The target is acylphosphatase from Niastella yeongjuensis: MEQTISITVIGLVQGVYYRQSTKEKALELGISGIVKNLPNGNVHILATGTAHQLDELVHWCKQGPPHAKVNSVNVEPMEKQVFMSFVIQRS

The starting binder is a nanobody, with both chains numbered sequentially: QVQLVESGGGLVQAGGSLRLSCAASGFTLSNYNAWWYRQAPGKEREWVAAILHDGRLTWYADSVKGRFTISRDNAKNTVYLQMNSLKPEDTAVYYCNVREVGVETNPRRYWGQGTQVTVSA

The predicted pose of the binder on its target:
């Protein structure tokens, strides 16, 4: 049914509205989770949803918002986690 | 005092080359992604090239691919734009922009004041 994945987005992805755009897309798809900037310049996402919802999010991540330059998107399965909503994690 | 200063512009004939520099003082560029933009008179500013903070990845607008090369030397706190095979349509003020990576709240952004490049026919 629902599963959790880890998505790591590599490229010119910080400072280009990527996190806010990810939140907007995730909420549109009905996906819960978190998105954050990593110190190494990557963006990291934990997302919980159906396989179809998550596939759509991953495809979107490969493009991102208009000013992003995505080099690669790495996806790893995760132990299922429950989130109340989709949020930008600041800590 | 924090500054980002472009240099290396000038007048050059079509087919020529110029190397632009974007030097930072008062902060360290190694934690910043960098972009070059340009703006011709009466036109909107357009993106030209970008480079990842560690220099591993670069991107170019279609109009400059194969002619321009963006690079960085973090030891010299400087980003470069090597412009080869210049055309009159490359005439513009060139601007460097840097945006902080790895910071959650209020990442810093800086623009230089620009350097003029003029390419004569």
């Amino acid at each position: 049914m629902e599963q959790t994945i880890s998505i790591t987005v590599i490229g010119l992805v910080q400072g280009v509205y990527y996190r806010q755009s990810t939140k907007e897309k995730a909420l549109e798809l009905g996906i819960s989770g978190i998105v954050k900037n990593l110190p190494n310049g990557n963006v990291h996402i934990l997302a919980t949803g159906t396989a179809h919802q998550l596939d759509e999010l991953v495809h979107w991540c490969k493009q991102g918002p208009p000013h992003a330059k995505v080099n690669s998107v790495n996806v790893e399965p995760m132990e299922k986690q429950v989130f109340m909503s989709f949020v930008i994690q600041r800590s | 005092q924090v500054q980002l200063v472009e240099s290396g512009g000038g007048l050059v004939q079509a087919g020529g080359s110029l190397r632009l520099s974007c030097a930072a003082s008062g902060f360290t560029l190694s934690n910043y992604n960098a972009w070059w933009y340009r703006q011709a008179p009466g036109k909107e500013r357009e993106w030209v090239a970008a480079i990842l903070h560690d220099g591993r990845l670069t991107w170019y607008a279609d109009s400059v691919k194969g002619r321009f090369t963006i690079s960085r030397d973090n030891a010299k706190n400087t980003v470069y734009l090597q412009m080869n095979s210049l055309k009159p349509e490359d005439t513009a003020v060139y601007y460097c922009n840097v945006r902080e990576v790895g910071v959650e709240t209020n990442p810093r952004r800086y623009w230089g004041q620009g350097t003029q490049v003029t390419v004569s026919a």

All structures and binding effects described here are computed predictions, not measurements.

## Positions 51 and 57

What happens when the binder's CDR2 takes two replacements, isoleucine 51 to leucine and leucine 57 to histidine? Ile51 only grazes the target's Leu12, while Leu57 rests against the target's Asn71.

Prediction: The mutant ranks far lower than the starting design. No reliable bound structure emerges, and either replacement could be responsible.

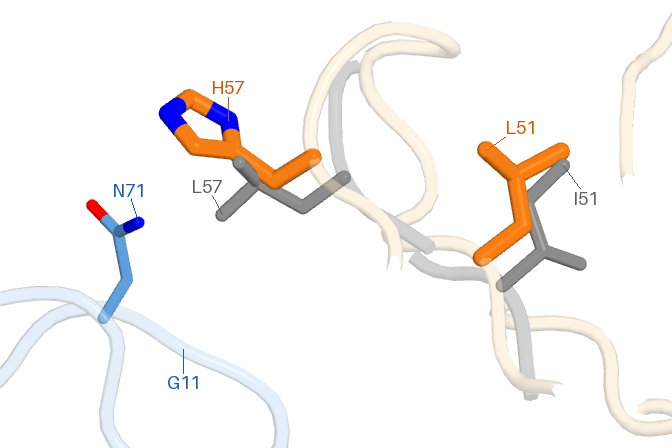
Leucine 57 to histidine and isoleucine 51 to leucine near target Gly11 and Asn71, with old side chains gray, new ones orange and target residues blue. Each close-up shows one of several predicted models, with close polar atoms joined by dashes; a bond that most other predictions lack is treated as absent in the text.

## Position 57

How does leucine 57 to asparagine fare alone? It swaps a hydrophobic contact with the target's Asn71 for a potential hydrogen-bonding partner.

Prediction: This mutant is far inferior by the score, with no dependable pose. Histidine and asparagine are both polar, so this strand of the target may prefer a nonpolar neighbor.

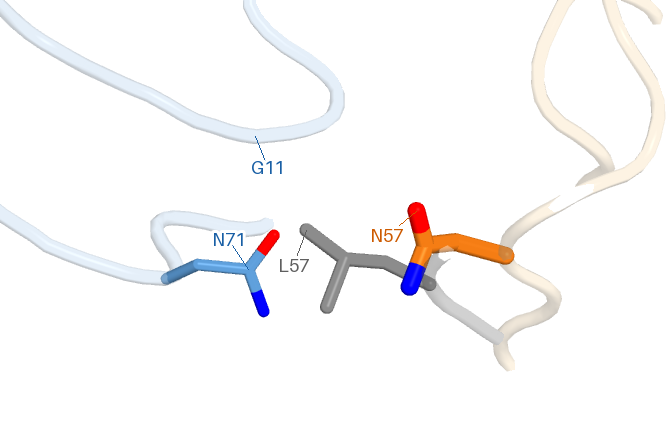
Leucine 57 to asparagine, with target Gly11 and Asn71.

## Position 51

And what of isoleucine 51 to leucine alone, which moves a branch in a side chain that scarcely reaches the target's Leu12?

Prediction: It ranks lower, and the starting design remains the current lead. Leu51 is just as peripheral, and the binder's Leu52 gains contact with target Gly11. The contacts do not explain the decline.

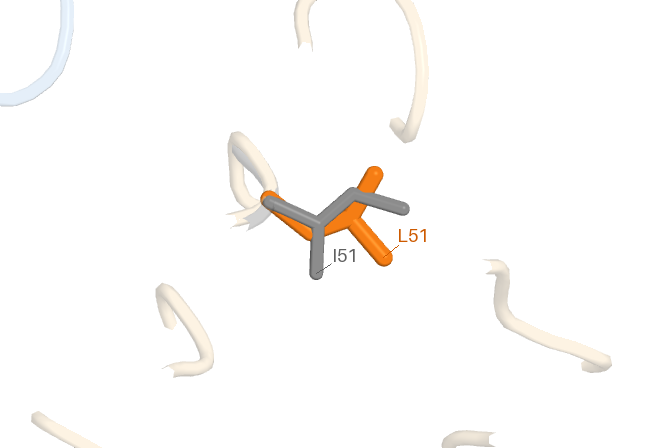
Isoleucine 51 to leucine, with no target residue close enough to draw.

## Position 101

In CDR3, Val101 lies against the target's Gln14. What does valine 101 to tyrosine do?

Prediction: The mutant is inferior by the score. Tyr101 meets target Asn40 instead, while the binder's Trp35 and Tyr37 gain hydrogen bonds to target His67. The larger ring may shift the binder into a poorer fit despite these additions.

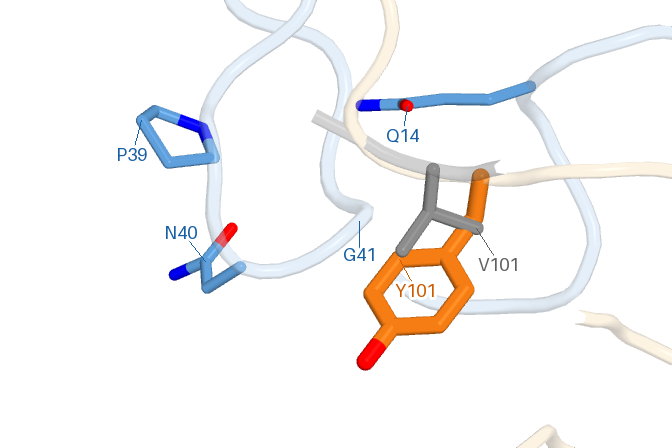
Valine 101 to tyrosine, with target Gln14, Pro39, Asn40 and Gly41.

## Positions 35 and 102

Trp35 in CDR1 covers the target's Leu12 and Val16, and the backbone of Gly102 in CDR3 hydrogen-bonds to target Gln14. What follows from tryptophan 35 to tyrosine with glycine 102 to serine?

Prediction: The pair ranks far lower and yields no trustworthy complex. A smaller ring could cover less hydrophobic surface, and serine could restrict the loop, but their effects cannot be separated.

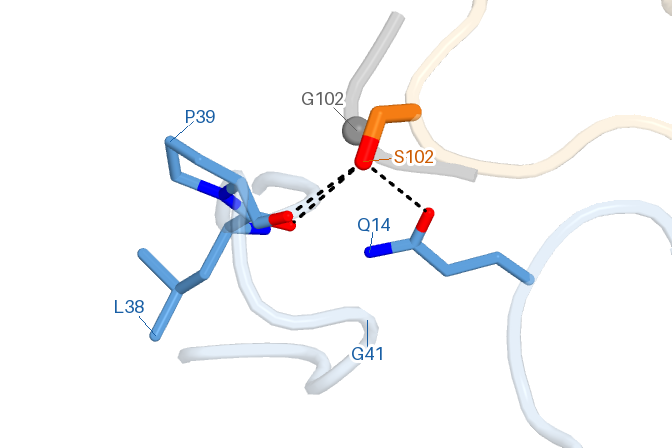
Glycine 102 to serine, with target Gln14, Leu38, Pro39 and Gly41.

## Position 99

Arg99 in CDR3 hydrogen-bonds to the backbone of the target's Gly15. How does arginine 99 to isoleucine compare?

Prediction: It is superior by the score and becomes the current lead. Ile99 packs against Gly15, and the binder's Trp59 now reaches target Asn71. Beside the target's Leu12 and Val16, compact nonpolar packing is probably worth more than a hydrogen bond from a flexible, charged side chain.

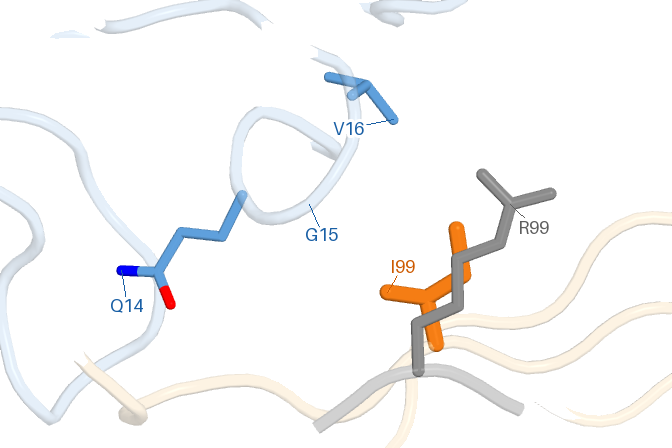
Arginine 99 to isoleucine, with target Gln14, Gly15 and Val16.

## Positions 53 and 105

With Ile99 carried forward, what comes of histidine 53 to serine plus threonine 105 to glycine? His53 hydrogen-bonds to the backbone of target Asn40, and Thr105 leans on target Arg90.

Prediction: The mutant ranks below the current lead. Ser53 makes no lasting contact, and the binder's Trp59 loses target Asn71. The Gly105 backbone bonds to Arg19 on a target helix, apparently too little compensation.

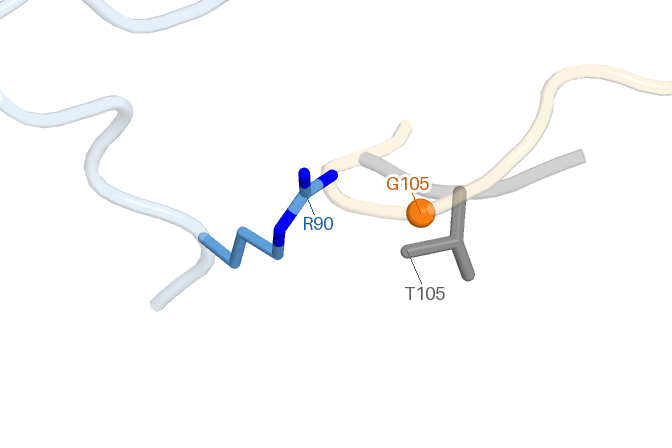
Threonine 105 to glycine, with target Arg90.

## Positions 51 and 102

What if isoleucine 51 to leucine accompanies glycine 102 to aspartate? Ile51 brushes the target's Leu12, and Gly102 bonds through its backbone to target Gln14.

Prediction: By the score, this is far inferior. Leu51 still brushes Leu12, while Asp102 keeps its bond and touches target Pro39. However, the binder's Val103 loses its backbone bond to target Asn37, and its Glu104 no longer packs against target Ser91. Leu51 alone cost less in the starting design, so aspartate may add harm by displacing CDR3.

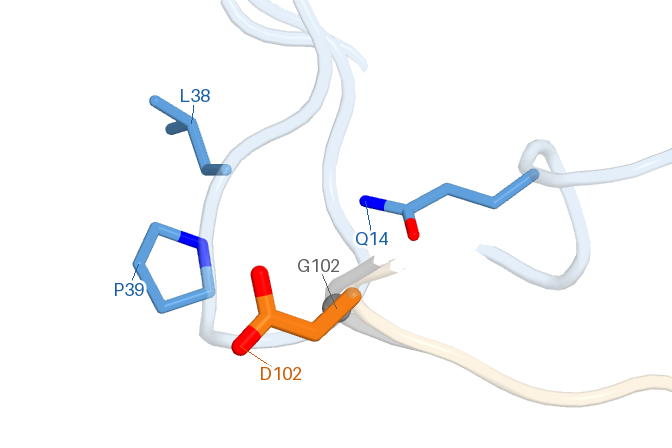
Glycine 102 to aspartate, with target Gln14, Leu38 and Pro39.

## Positions 33 and 99

Asn33 in CDR1 sits against the target's Leu12, and Ile99 against target Gly15. Where do asparagine 33 to glycine and isoleucine 99 to methionine leave the design?

Prediction: It ranks far lower, without a convincing pose. Both replacements add flexibility and might loosen the fit, though neither is tested alone.

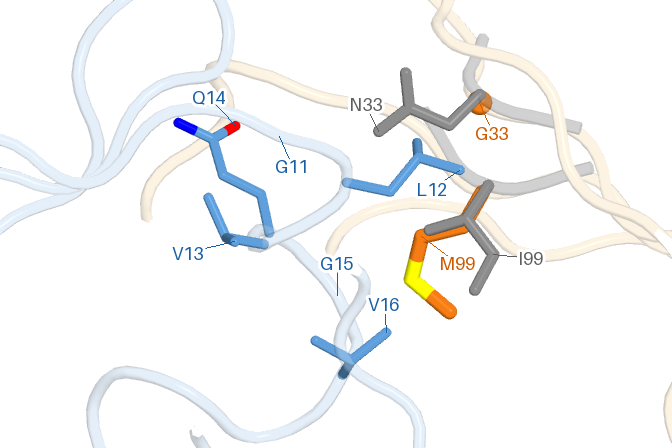
Isoleucine 99 to methionine and asparagine 33 to glycine, with target Gly11 through Val16.

## Position 104

Glu104 in CDR3 contacts the target's Arg90 and Ser91, hydrogen-bonds to Ser91's side chain and backbone, and bonds through its own backbone to target Arg19. What is the effect of glutamate 104 to valine?

Prediction: The mutant is far inferior to the current lead by the score. Val104 retains Arg19 and Arg90 but loses Ser91 entirely. The long acidic side chain probably matters both for hydrogen bonding and for complementing the nearby arginines.

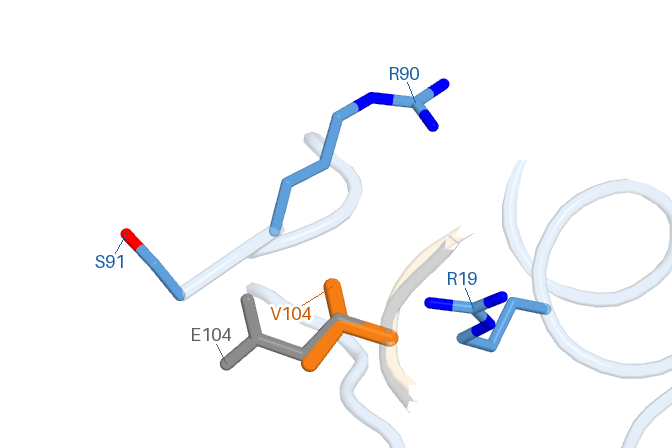
Glutamate 104 to valine, with target Arg19, Arg90 and Ser91.

## Positions 51 and 101

How does the binder respond to isoleucine 51 to aspartate with valine 101 to alanine? In the current lead, Ile51 skims target Leu12, and Val101 skims target Gln14 and Gly41.

Prediction: It ranks far lower, and its placement is uncertain. Such faint contacts explain little. Position 51 usually faces a nanobody's core, where a charge could disturb the fold, but alanine may contribute too.

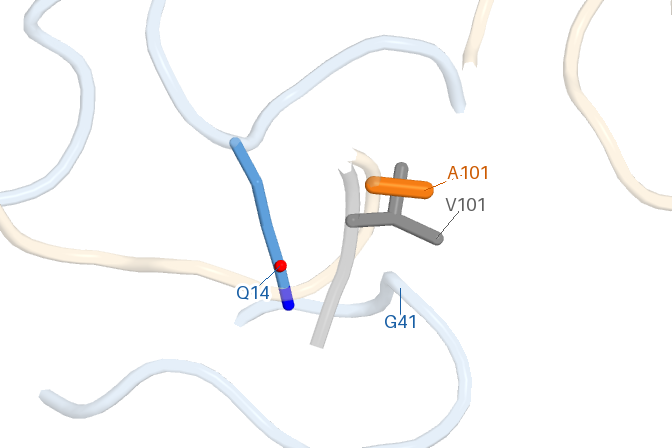
Valine 101 to alanine, laid onto the earlier design's pose, with target Gln14 and Gly41.

## Positions 53 and 104

His53 bonds to the backbone of target Asn40, while Glu104 engages target Arg19, Arg90 and Ser91. What results from histidine 53 to aspartate with glutamate 104 to threonine?

Prediction: This combination is far inferior by the score and gives no credible binding arrangement. Threonine, like valine, lacks glutamate's reach and charge, although Asp53 may share the blame.

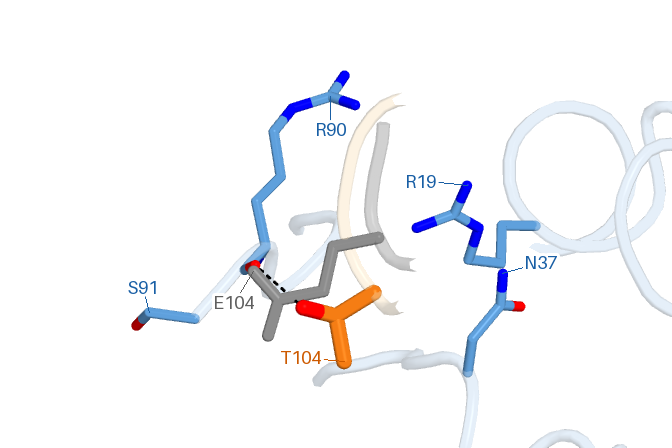
Glutamate 104 to threonine, with target Arg19, Asn37, Arg90 and Ser91.

## Position 33

What does asparagine 33 to arginine do where the binder meets the target's Leu12?

Prediction: The mutant ranks far lower, with no reliable pose. A long, charged side chain is probably hard to accommodate against this hydrophobic strand residue.

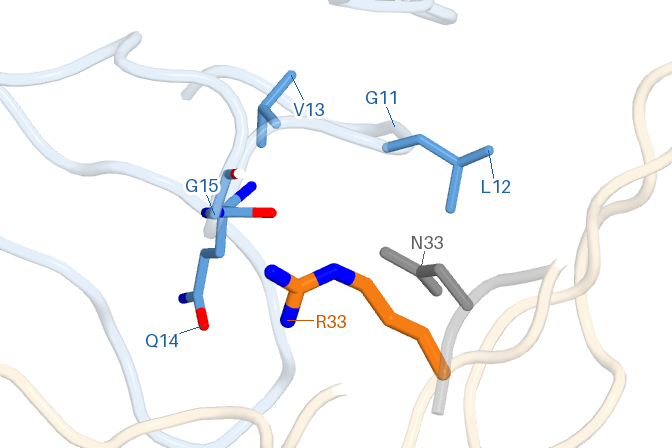
Asparagine 33 to arginine, with target Gly11 through Gly15.

## Position 102

How does glycine 102 to leucine fare, at the residue whose backbone bonds to target Gln14?

Prediction: It is inferior by the score. Leu102 keeps that bond and touches target Asn40, and the binder's Tyr37 and Arg109 gain contacts with target His67 and Tyr17, respectively. Yet the backbone bonds from binder Val103 to target Asn37 and from binder Glu104 to target Arg19 vanish. As with aspartate, adding a side chain seems to displace the loop.

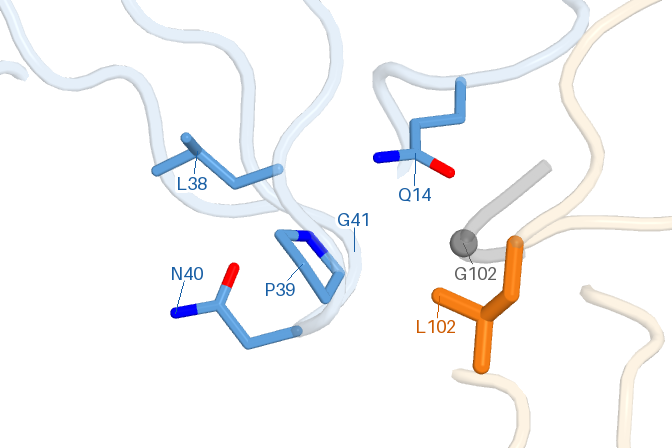
Glycine 102 to leucine, with target Gln14 and Leu38 through Gly41.

## Positions 33 and 52

Asn33 in CDR1 and Leu52 in CDR2 both press on the target's Leu12. What happens with asparagine 33 to serine and leucine 52 to methionine?

Prediction: The mutant ranks higher and takes over as the current lead. Ser33 only grazes Leu12, Met52 maintains contact with it, and the binder's Trp35 gains target Lys69. A smaller residue beside a more pliable one may let the surfaces settle together, but neither earns the credit alone.

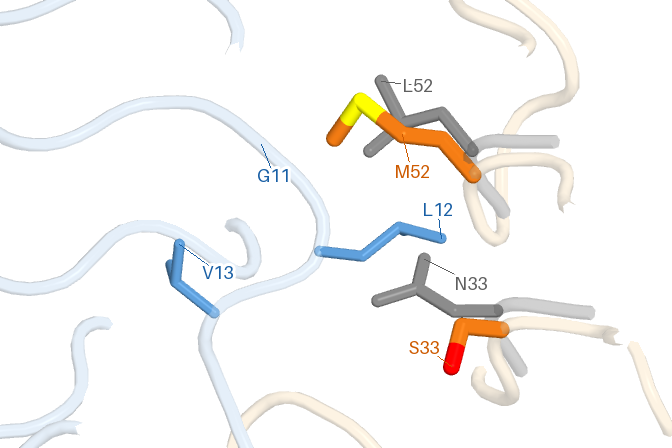
Leucine 52 to methionine and asparagine 33 to serine, with target Gly11, Leu12 and Val13.

## Position 59

Trp59 in CDR2 spans the target's Gly11, Leu12, Lys69 and Asn71. With Ser33, Met52 and Ile99 in place, how does tryptophan 59 to glutamine compare?

Prediction: By the score, it is far inferior. Gln59 still touches Leu12 and Lys69, and hydrogen-bonds to Asn71 and the Lys69 backbone. The binder's Met52 and Leu57 pick up target Gly41 and Gly11, respectively. These gains apparently cannot replace a broad ring lying across two strands.

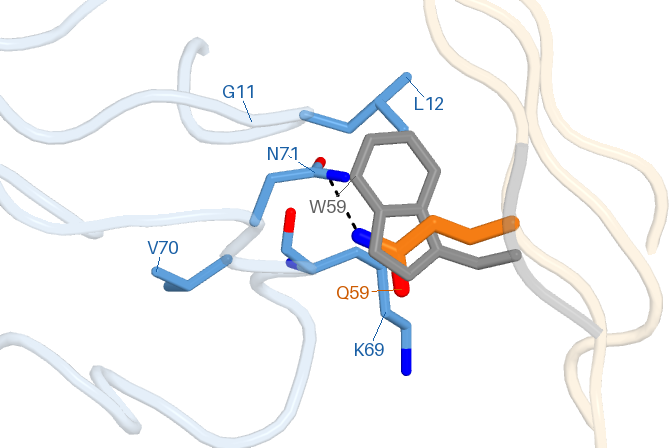
Tryptophan 59 to glutamine, with target Gly11, Leu12, Lys69, Val70 and Asn71.

## What the target wants

The best design carries arginine 99 to isoleucine, asparagine 33 to serine and leucine 52 to methionine. It ranks far higher than the starting design, and its interface is predicted with confidence.

Its sequence is: QVQLVESGGGLVQAGGSLRLSCAASGFTLSNYSAWWYRQAPGKEREWVAAIMHDGRLTWYADSVKGRFTISRDNAKNTVYLQMNSLKPEDTAVYYCNVIEVGVETNPRRYWGQGTQVTVSA

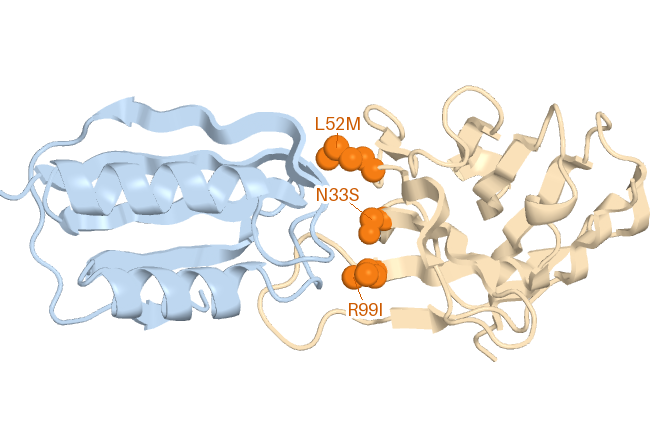
The final complex, with the target pale blue, the binder pale orange and side chains that differ from the start as orange spheres.

The predictions favor aromatic and nonpolar cover over the target's Gly11, Leu12, Val16, Lys69 and Asn71, supplied by the binder's Trp35, Trp47, Met52, Leu57 and Trp59. They favor a compact hydrophobe at binder position 99 against target Gly15, and a small residue at 33, at least as serine paired with Met52.

In CDR3, they favor glycine at 102 and glutamate at 104, preserving backbone bonds to the target's Gln14, Asn37, Arg19 and Arg90, while the binder's Arg109 bonds to the target's Gly15 backbone.

They argue against polar replacements at binder positions 57 and 59, arginine at 33, tyrosine at 101, a side chain at 102, shortening Glu104 and altering Ile51. Extra hydrogen bonds are not expected to help when they cost broad packing or the fit of CDR3.